# Reshaping a minibinder's interface with an AIG1-type G domain protein

The target is an AIG1-type G domain-containing protein from Percomorphaceae.

Target sequence: MLHLNLYFLCASGAAASPVKLSSSFEFLPPNMSELRVVLLGNSWSQRSSVGNFILEETKFNTEAEPDSCLTVSGRVKEQEIVLINTPDLLHPNIPEYRLRRNIGTCERLSDPGPHVFLLVLQPEDFTEEHKLKLCRVLNLFSHQSFDLSLVLISTPREESPGLMDKYHQHPPLKEMIRDCHYRFLWQKDLEPPELLTRLGQVVKEHDGEHLNCRFHIQTLHMKIIMMLNGKSSDDMRPHSLSESGASASALRHSSSFEFLPPNSEL

Starting binder: SEEKKIYKEFMKEHNEIVEGIDKMGDYVRENNLTREEKKEQALIFYERLKKLVEKYQDKSKDIKELGDFSLKVFKKILEEF

Predicted starting complex, target first:
């Protein structure tokens, strides 16, 4: 019974005319000047390809991963779309200073805040370690980042009849989809208007509000704690900051995944 | 947009405070400041942040929300130190 919401949408959603949906960003507030989307996930090549797919033009160089976040923009059906793309932030060996620098740049490029996080995930590459890192990245923006997230599942490298069943047998992907409130799409056979429609639906579910990101505020708190404890900037491990006793503060973001209410309370 | 311009101005001044905290952190280590001396310096940064938030809070709902939260956490850090 509680899972009938997905069925209800499928049963009532005889495919709307692609022209109407693609032309209408009608699901967006009339005063919204731009849609800001942050691209996160596995490879630069796939995320930049998805960005070019959204804009229906080549704005990202898919072959040249940068050292820092990039922003591009384009106009699609009279809607300005701003895409913020990142280098690979999920690499297990990424140095903490590089991770934080890129998150800070990404936050600034999305000012005054993103409307949607688009999580481009390759099932074969999405390990438990990648999931934990992605969840940490999302929490560094805000506890509310998951509420604004849409998962785009890249086409599996080996085609099989059970593509949908594979995510049920892939715990990190299944858990990520659940944490994003089952907002997901398969990339296979997807057309740009369909992706734009789903992005618009996420925005509409939040009344066109953007995320009020907290990374820069959290960084100030972290640095004050470091100053008070006499820690050097070379000591850039987050656990030294959490050991300093700022337990009531925003610095508990790394464990926010454990503070999410049970699905039964949503 | 005007919202973006106001937010960028706030963030520029905010980053100047963060940079000042970094430099003071280096000074604290190099000069072996006492606990009380460190707390005095942190209070100066708290007042700078408070004045920055007051400057922009009536211009942006987002800045007011972020500023109120930031000052609350900062004050708690100081009280627990």
């Amino acid at each position: 019974m509680l899972h009938l919401n997905l069925y209800f949408l499928c049963a009532s959603g005889a495919a709307a005319s692609p022209v109407k949906l693609s032309s209408s960003f009608e699901f967006l507030p009339p005063n919204m000047s731009e849609l800001r989307v942050v691209l996160l996930g596995n490879s630069w090549s796939q995320r930049s390809s998805v960005g070019n797919f959204i804009l229906e033009e080549t704005k990202f160089n898919t072959e040249a991963e940068p050292d820092s976040c990039l922003t591009v923009s384009g106009r699609v059906k009279e809607q300005e779309i701003v895409l913020i793309n990142t280098p690979d932030l999920l690499h297990p060996n990424i140095p903490e200073y590089r991770l934080r620098r890129n998150i800070g740049t990404c936050e600034r490029l999305s000012d005054p805040g993103p409307h949607v996080f688009l999580l481009v995930l390759q099932p074969e590459d999405f390990t438990e370690e990648h999931k934990l890192k992605l969840c940490r990245v999302l929490n560094l923006f805000s506890h509310q980042s998951f509420d604004l997230s849409l998962v785009l599942i890249s086409t599996p490298r080996e085609e099989s009849p059970g593509l949908m069943d594979k995510y049920h047998q892939h715990p990190p992907l299944k858990e990520m989809i659940r944490d994003c409130h089952y907002r997901f799409l398969w990339q296979k056979d997807l057309e740009p208007p369909e992706l734009l429609t789903r992005l618009g639906q996420v925005v509409k579910e939040h009344d066109g509000e953007h995320l009020n990101c907290r990374f820069h505020i959290q960084t100030l708190h972290m640095k004050i704690i470091m100053m008070l404890n006499g820690k050097s900037s070379d000591d850039m491990r987050p656990h030294s900051l959490s050991e300093s006793g700022a337990s009531a503060s925003a610095l508990r973001h790394s464990s926010s995944f454990e503070f999410l209410p049970p699905n039964s309370e949503l | 947009s005007e919202e973006k311009k106001i937010y960028k101005e706030f963030m520029k001044e905010h980053n100047e405070i963060v940079e000042g905290i970094d430099k003071m952190g280096d000074y604290v280590r190099e000069n072996n400041l006492t606990r009380e001396e460190k707390k005095e310096q942190a209070l100066i940064f708290y007042e700078r942040l408070k004045k920055l938030v007051e400057k922009y809070q009536d211009k942006s709902k987002d800045i007011k929300e972020l500023g109120d939260f930031s000052l609350k956490v900062f004050k708690k850090i100081l009280e627990e130190f």

All structures and effects described here are a model's predictions, and none has been checked by experiment.

## The first and third helices

Round 1 makes three replacements in the binder's first helix, Tyr7Ser, Val18Glu and Ile21Tyr, and gives a far poorer predicted binder. Originally, Tyr7 rests against target Asp111 and Pro112, while Val18 and Ile21 share target Leu220 and Lys223, with Ile21 also reaching target Ile224 and Met227. The model cannot place the variant reliably. Charge and bulk may suit this largely nonpolar surface badly, but no single replacement can be blamed.

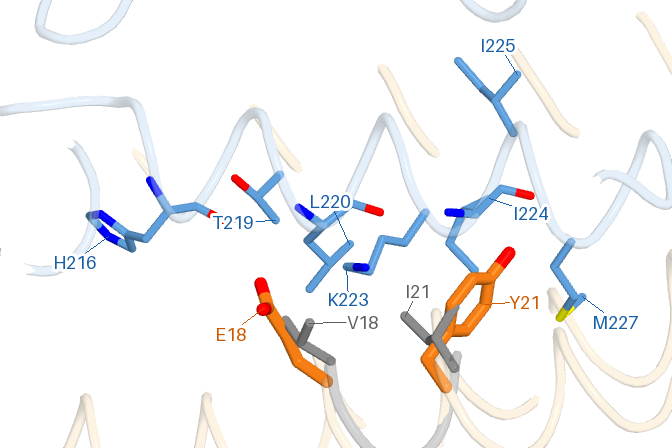
Ile21Tyr and Val18Glu overlaid on the earlier complex near target Leu220 and Lys223, with old side chains gray, new ones orange and target residues blue. In every panel, a dashed line is a polar contact in that particular model; the text follows the consensus of the predictions, so the two can differ.

Round 2 tries Phe69Tyr in the third helix, which ranks higher and becomes the running best. The ring stays against target Arg214 and Ile217 and exchanges target His221 for Asn263, while binder Arg29 loses target Gly230 and Lys231. The added hydroxyl may suit these partly polar surroundings, although no new hydrogen bond appears.

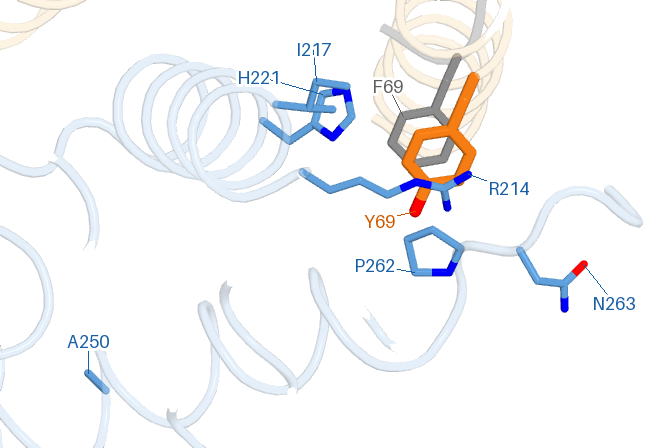
Phe69Tyr among target Arg214, Ile217, His221 and Asn263.

With Tyr7Lys and Asp22Glu in round 3, predicted binding is weaker, and neither is kept. Lys7 gives up the ring's contact with target Asp111 and Pro112 for a hydrogen bond to the Pro112 backbone, and binder Lys4 loses its salt bridge to target Glu34. Glu22 preserves the salt bridge to target Lys223, so the missing ring is the likelier cause, though it is not tested alone.

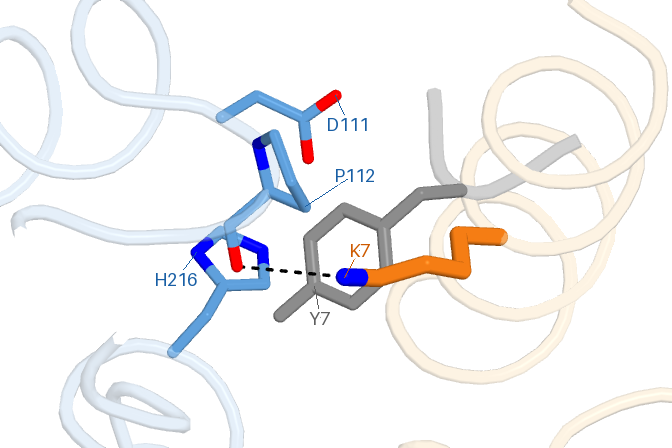
Tyr7Lys beside target Asp111, Pro112 and His216.

Round 4 combines Ile21Leu, Leu66Gln and Lys72Arg, and ranks far below the running best. Leu66, in the third helix, had lain against target Asn212 and Ile217, and Ile21 against the target helix from Leu220 to Met227, whereas Lys72 had no lasting partner. No dependable complex emerges, and this round cannot separate the three effects.

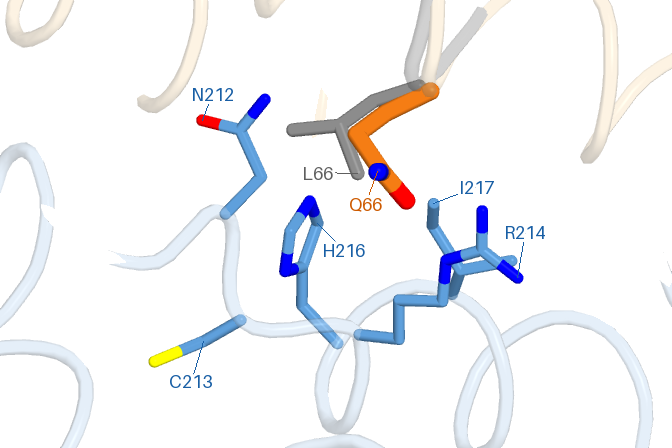
Leu66Gln overlaid on the earlier complex near target Asn212 and Ile217.

## Along the target helix to Lys231

Arg29Val, in round 5, is expected to reduce affinity sharply and is dropped. Arg29, late in the first helix, hydrogen-bonds to target Ser232. Valine meets target Gly230 and Lys231 instead, and the binder shifts, pulling its Lys4 away from target Glu34 and Pro112 and its Tyr7 from target Asp111. A long polar side chain here may help align the whole helix.

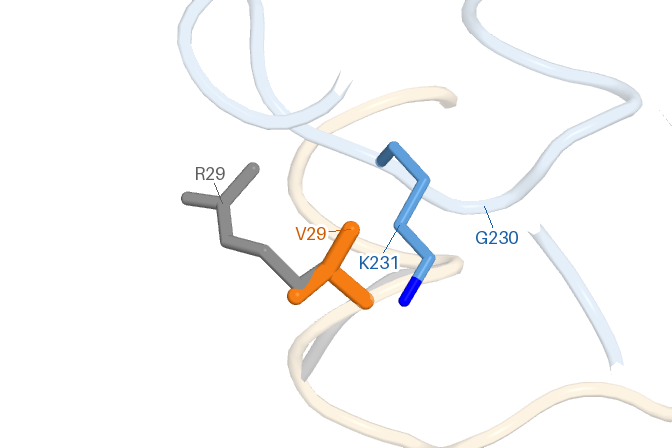
Arg29Val near target Gly230 and Lys231, with the old binder overlaid on the new complex.

Round 6 introduces Ile17Val, Ile21Gly and Lys72Glu; by the model, this variant is much less likely to bind than the running best. Ile17 had only grazed target Leu220, and Lys72 had no stable contact. Glycine removes the side chain facing target Ile224 and its neighbours and tends to destabilize helices. That is a plausible cause, but there is no reliable structure to confirm it.

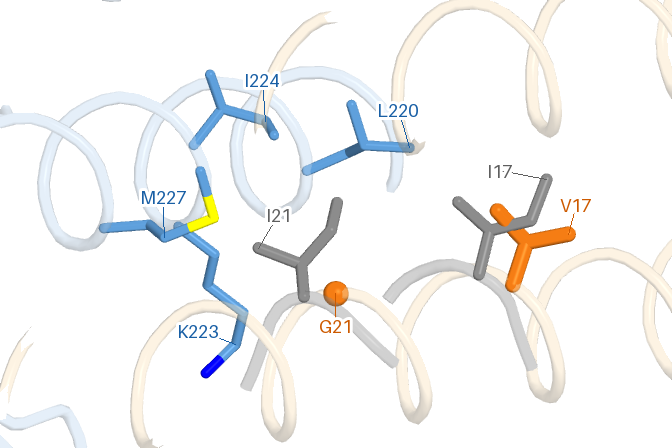
Ile21Gly and Ile17Val overlaid on the earlier complex near target Leu220, Ile224 and Met227.

Round 7 pairs Lys39Arg with Phe74Gln, and predicted binding is far weaker, so both are discarded. Lys39, in the second helix, merely brushed target Leu228, while Phe74, in the third, covered target Leu220 and Ile224. The variant finds no convincing fit, perhaps because a polar amide is a poor substitute for a ring against these hydrophobic residues.

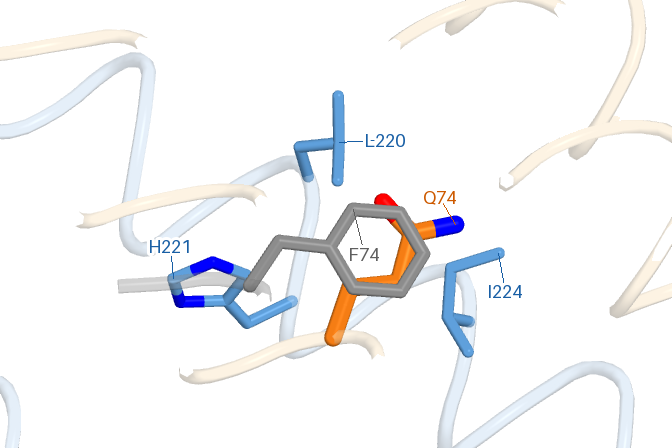
Phe74Gln facing target Leu220, His221 and Ile224.

## Around target His216 and Ile217

Round 8 takes Leu66Gln alone, which ranks far lower than the running best. Leucine had nestled against target Asn212 and Ile217; with glutamine, the binder's placement becomes uncertain. The site appears to need a nonpolar side chain, and this replacement would be enough to account for round 4.

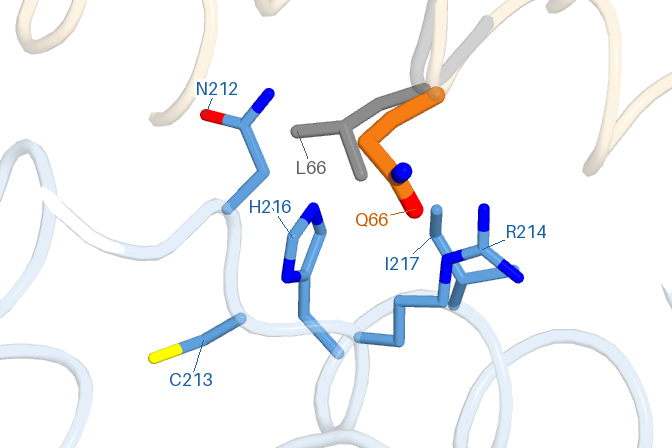
Leu66Gln overlaid on the earlier complex beside target Asn212, His216 and Ile217.

Val18Met leaves predicted binding about the same in round 9 and is not retained. Methionine keeps valine's contacts with target Leu220 and Lys223 and extends to target Thr219. There seems to be room for a longer nonpolar chain, but the extra contact brings no clear benefit.

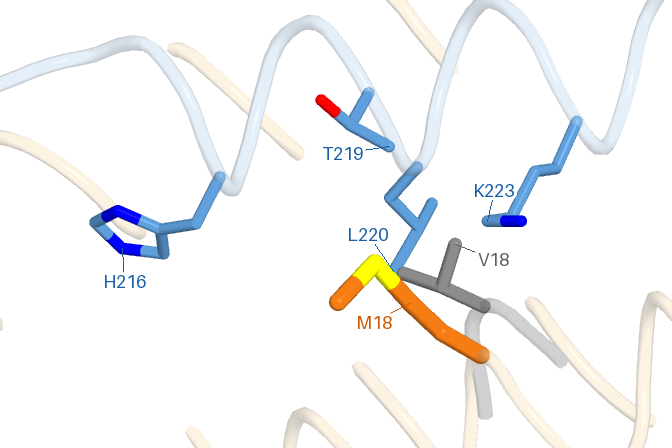
Val18Met beside target Thr219, Leu220 and Lys223.

Round 10 joins Met11Val to the reversal Tyr69Phe, yielding a much poorer predicted binder that is set aside. The model no longer settles on a complex. Since Phe69 sat against target Arg214 and Ile217 in the starting design, the evidence points to Met11Val, the only difference from that sequence. Short, branched valine may fail to reach target His216 as methionine does.

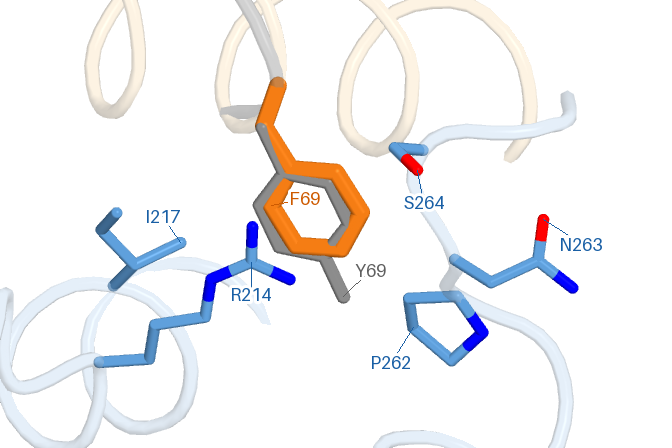
Tyr69Phe overlaid on the earlier complex near target Arg214, Ile217 and Asn263.

In round 11, Tyr69Lys is expected to reduce affinity greatly, so tyrosine stays. Its ring lies against target Arg214, Ile217 and Asn263, whereas the lysine variant has no trustworthy placement. Losing the flat aromatic surface and bringing a positive charge near Arg214 could both contribute.

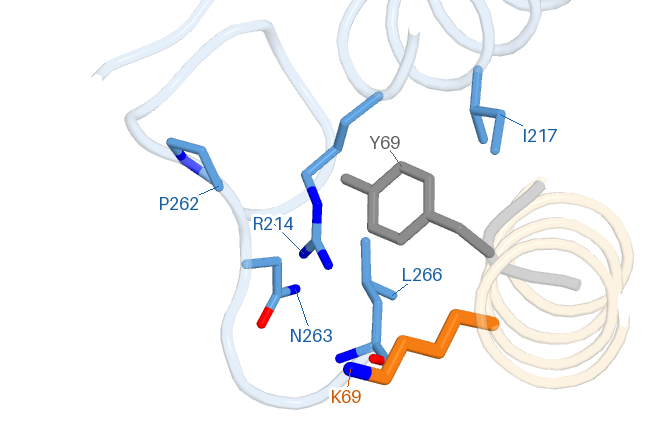
Tyr69Lys among target Arg214, Ile217 and Asn263.

## The edges of the interface

Round 12 makes Lys38Arg and Asp62Asn, and this better predicted binder becomes the running best. Like lysine, Arg38 in the second helix touches target Leu228 and hydrogen-bonds to its backbone. Asn62 in the third keeps a hydrogen bond to target His210 and still touches target Asn212, though here without bonding to it. Elsewhere, binder Glu3 gains a hydrogen bond to His210, and binder Arg29 regains target Gly230 and Lys231. These conservative replacements may seat the binder better, but neither can be credited alone.

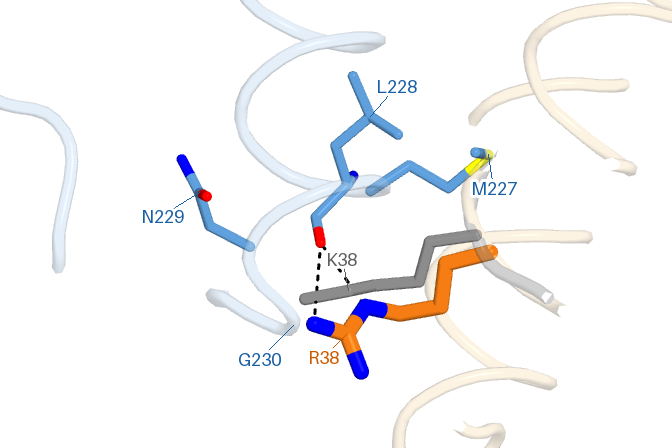
Lys38Arg beside target Met227, Leu228 and Asn229.

Val28Ile, Lys76Phe and Glu80Lys, in round 13, rank about level with the running best and are not adopted. Ile28 firms up a marginal contact with target Met227. Positions 76 and 80 previously lacked steady partners; now Phe76 meets target Pro261 and Lys80 skims target Phe259. Losses elsewhere, including binder Arg29's hydrogen bond to target Lys231, may offset these additions.

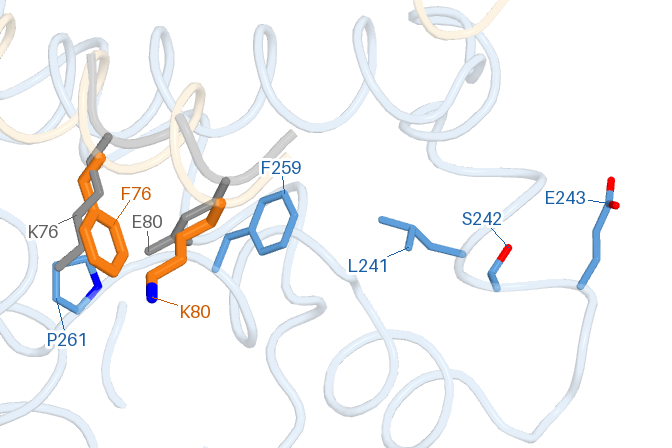
Lys76Phe and Glu80Lys near target Phe259 and Pro261.

## Facing target Lys223 and Ile224

Round 14 brings Phe10Tyr, Ile21Val and Phe81Lys. Predicted binding is stronger, and all three carry forward. Position 10 has no lasting contact before or after. Val21 retains target Lys223 and Ile224 but releases Leu220 and Met227, and the binder's terminal Lys81 gives up phenylalanine's contact with target Leu228. These lost contacts do not explain the gain.

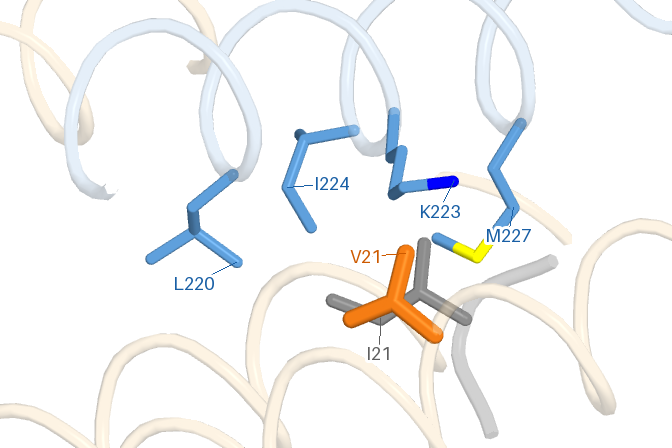
Ile21Val facing target Leu220, Lys223, Ile224 and Met227.

Round 15 tests Val21Leu with Tyr69Phe; expected affinity is essentially unchanged, and the running best stands. Leu21 adds target Met227 as binder Phe45 loses it. Either ring at position 69 touches target Arg214 and Ile217. Tyrosine no longer reaches target Asn263 in this background, which may be why its earlier advantage is not evident.

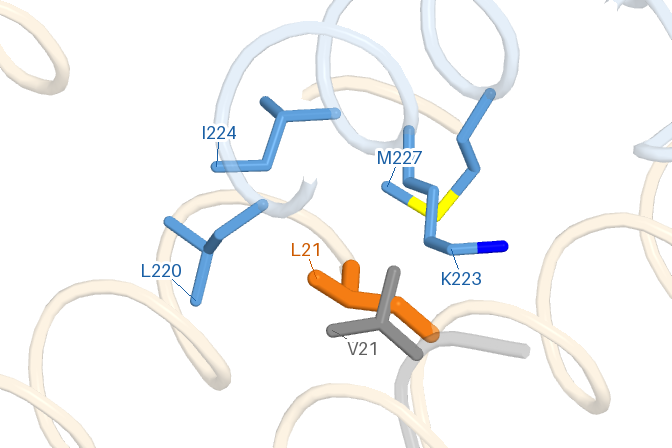
Val21Leu beside target Lys223, Ile224 and Met227.

On its own in round 16, Val21Leu ranks about the same as the running best and is not kept. Target Met227 again trades binder Phe45 for Leu21, suggesting an even exchange. Read with round 15, this implies that the hydroxyl at position 69 now matters little.

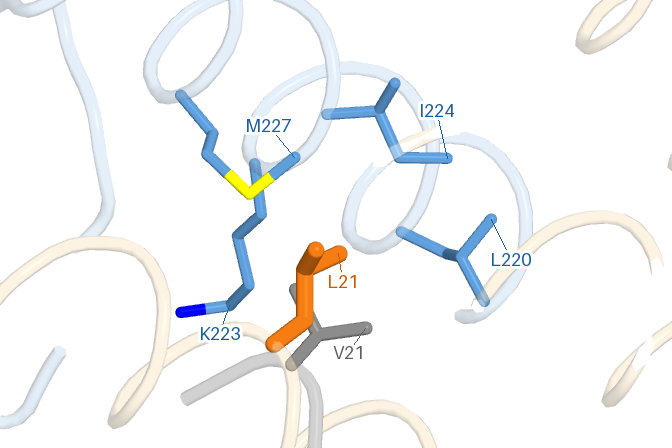
Val21Leu with target Leu220, Lys223, Ile224 and Met227.

## The whole interface

The best design overall comes from round 14 and ranks far higher than the start. It carries Phe10Tyr, Ile21Val, Lys38Arg, Asp62Asn, Phe69Tyr and Phe81Lys, and its interface is predicted with confidence.

Final binder: SEEKKIYKEYMKEHNEIVEGVDKMGDYVRENNLTREERKEQALIFYERLKKLVEKYQDKSKNIKELGDYSLKVFKKILEEK

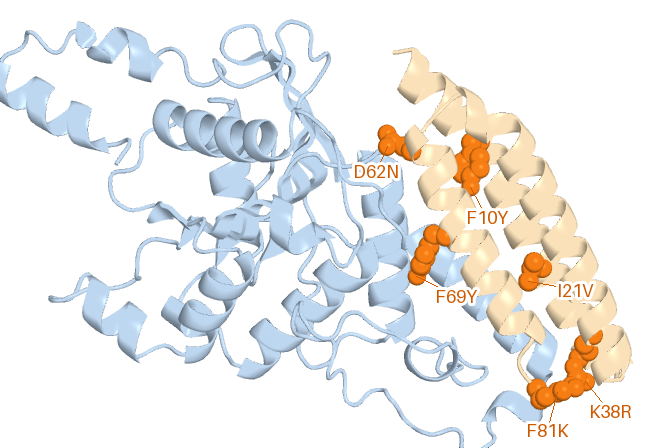
The final complex, with the target pale blue, the binder pale orange and side chains that differ from the start as orange spheres.

The predictions favor a largely nonpolar face against the target helix from His216 to Leu228. On the binder, that means leucine at 66, methionine at 11, an aromatic ring at 69 and probably phenylalanine at 74. Tyrosine at 69 matches or beats phenylalanine, depending on the background. Position 18 accepts valine or methionine, and position 21 suits valine, leucine or isoleucine.

Around that face, the favored design keeps salt bridges from binder Lys4 and Asp22 to target Glu34 and Lys223, respectively, and binder Tyr7 over target Pro112. It also has binder Arg38 at target Leu228 and binder Asn62 at target Asn212, a pair supported only jointly, as are binder Tyr10, Val21 and Lys81.

The predictions argue most directly against glutamine at binder position 66, lysine at 69 and valine at 11 or 29. Serine or lysine at 7, glutamate at 18, glycine or tyrosine at 21 and glutamine at 74 also look best avoided, although each appears only alongside other replacements.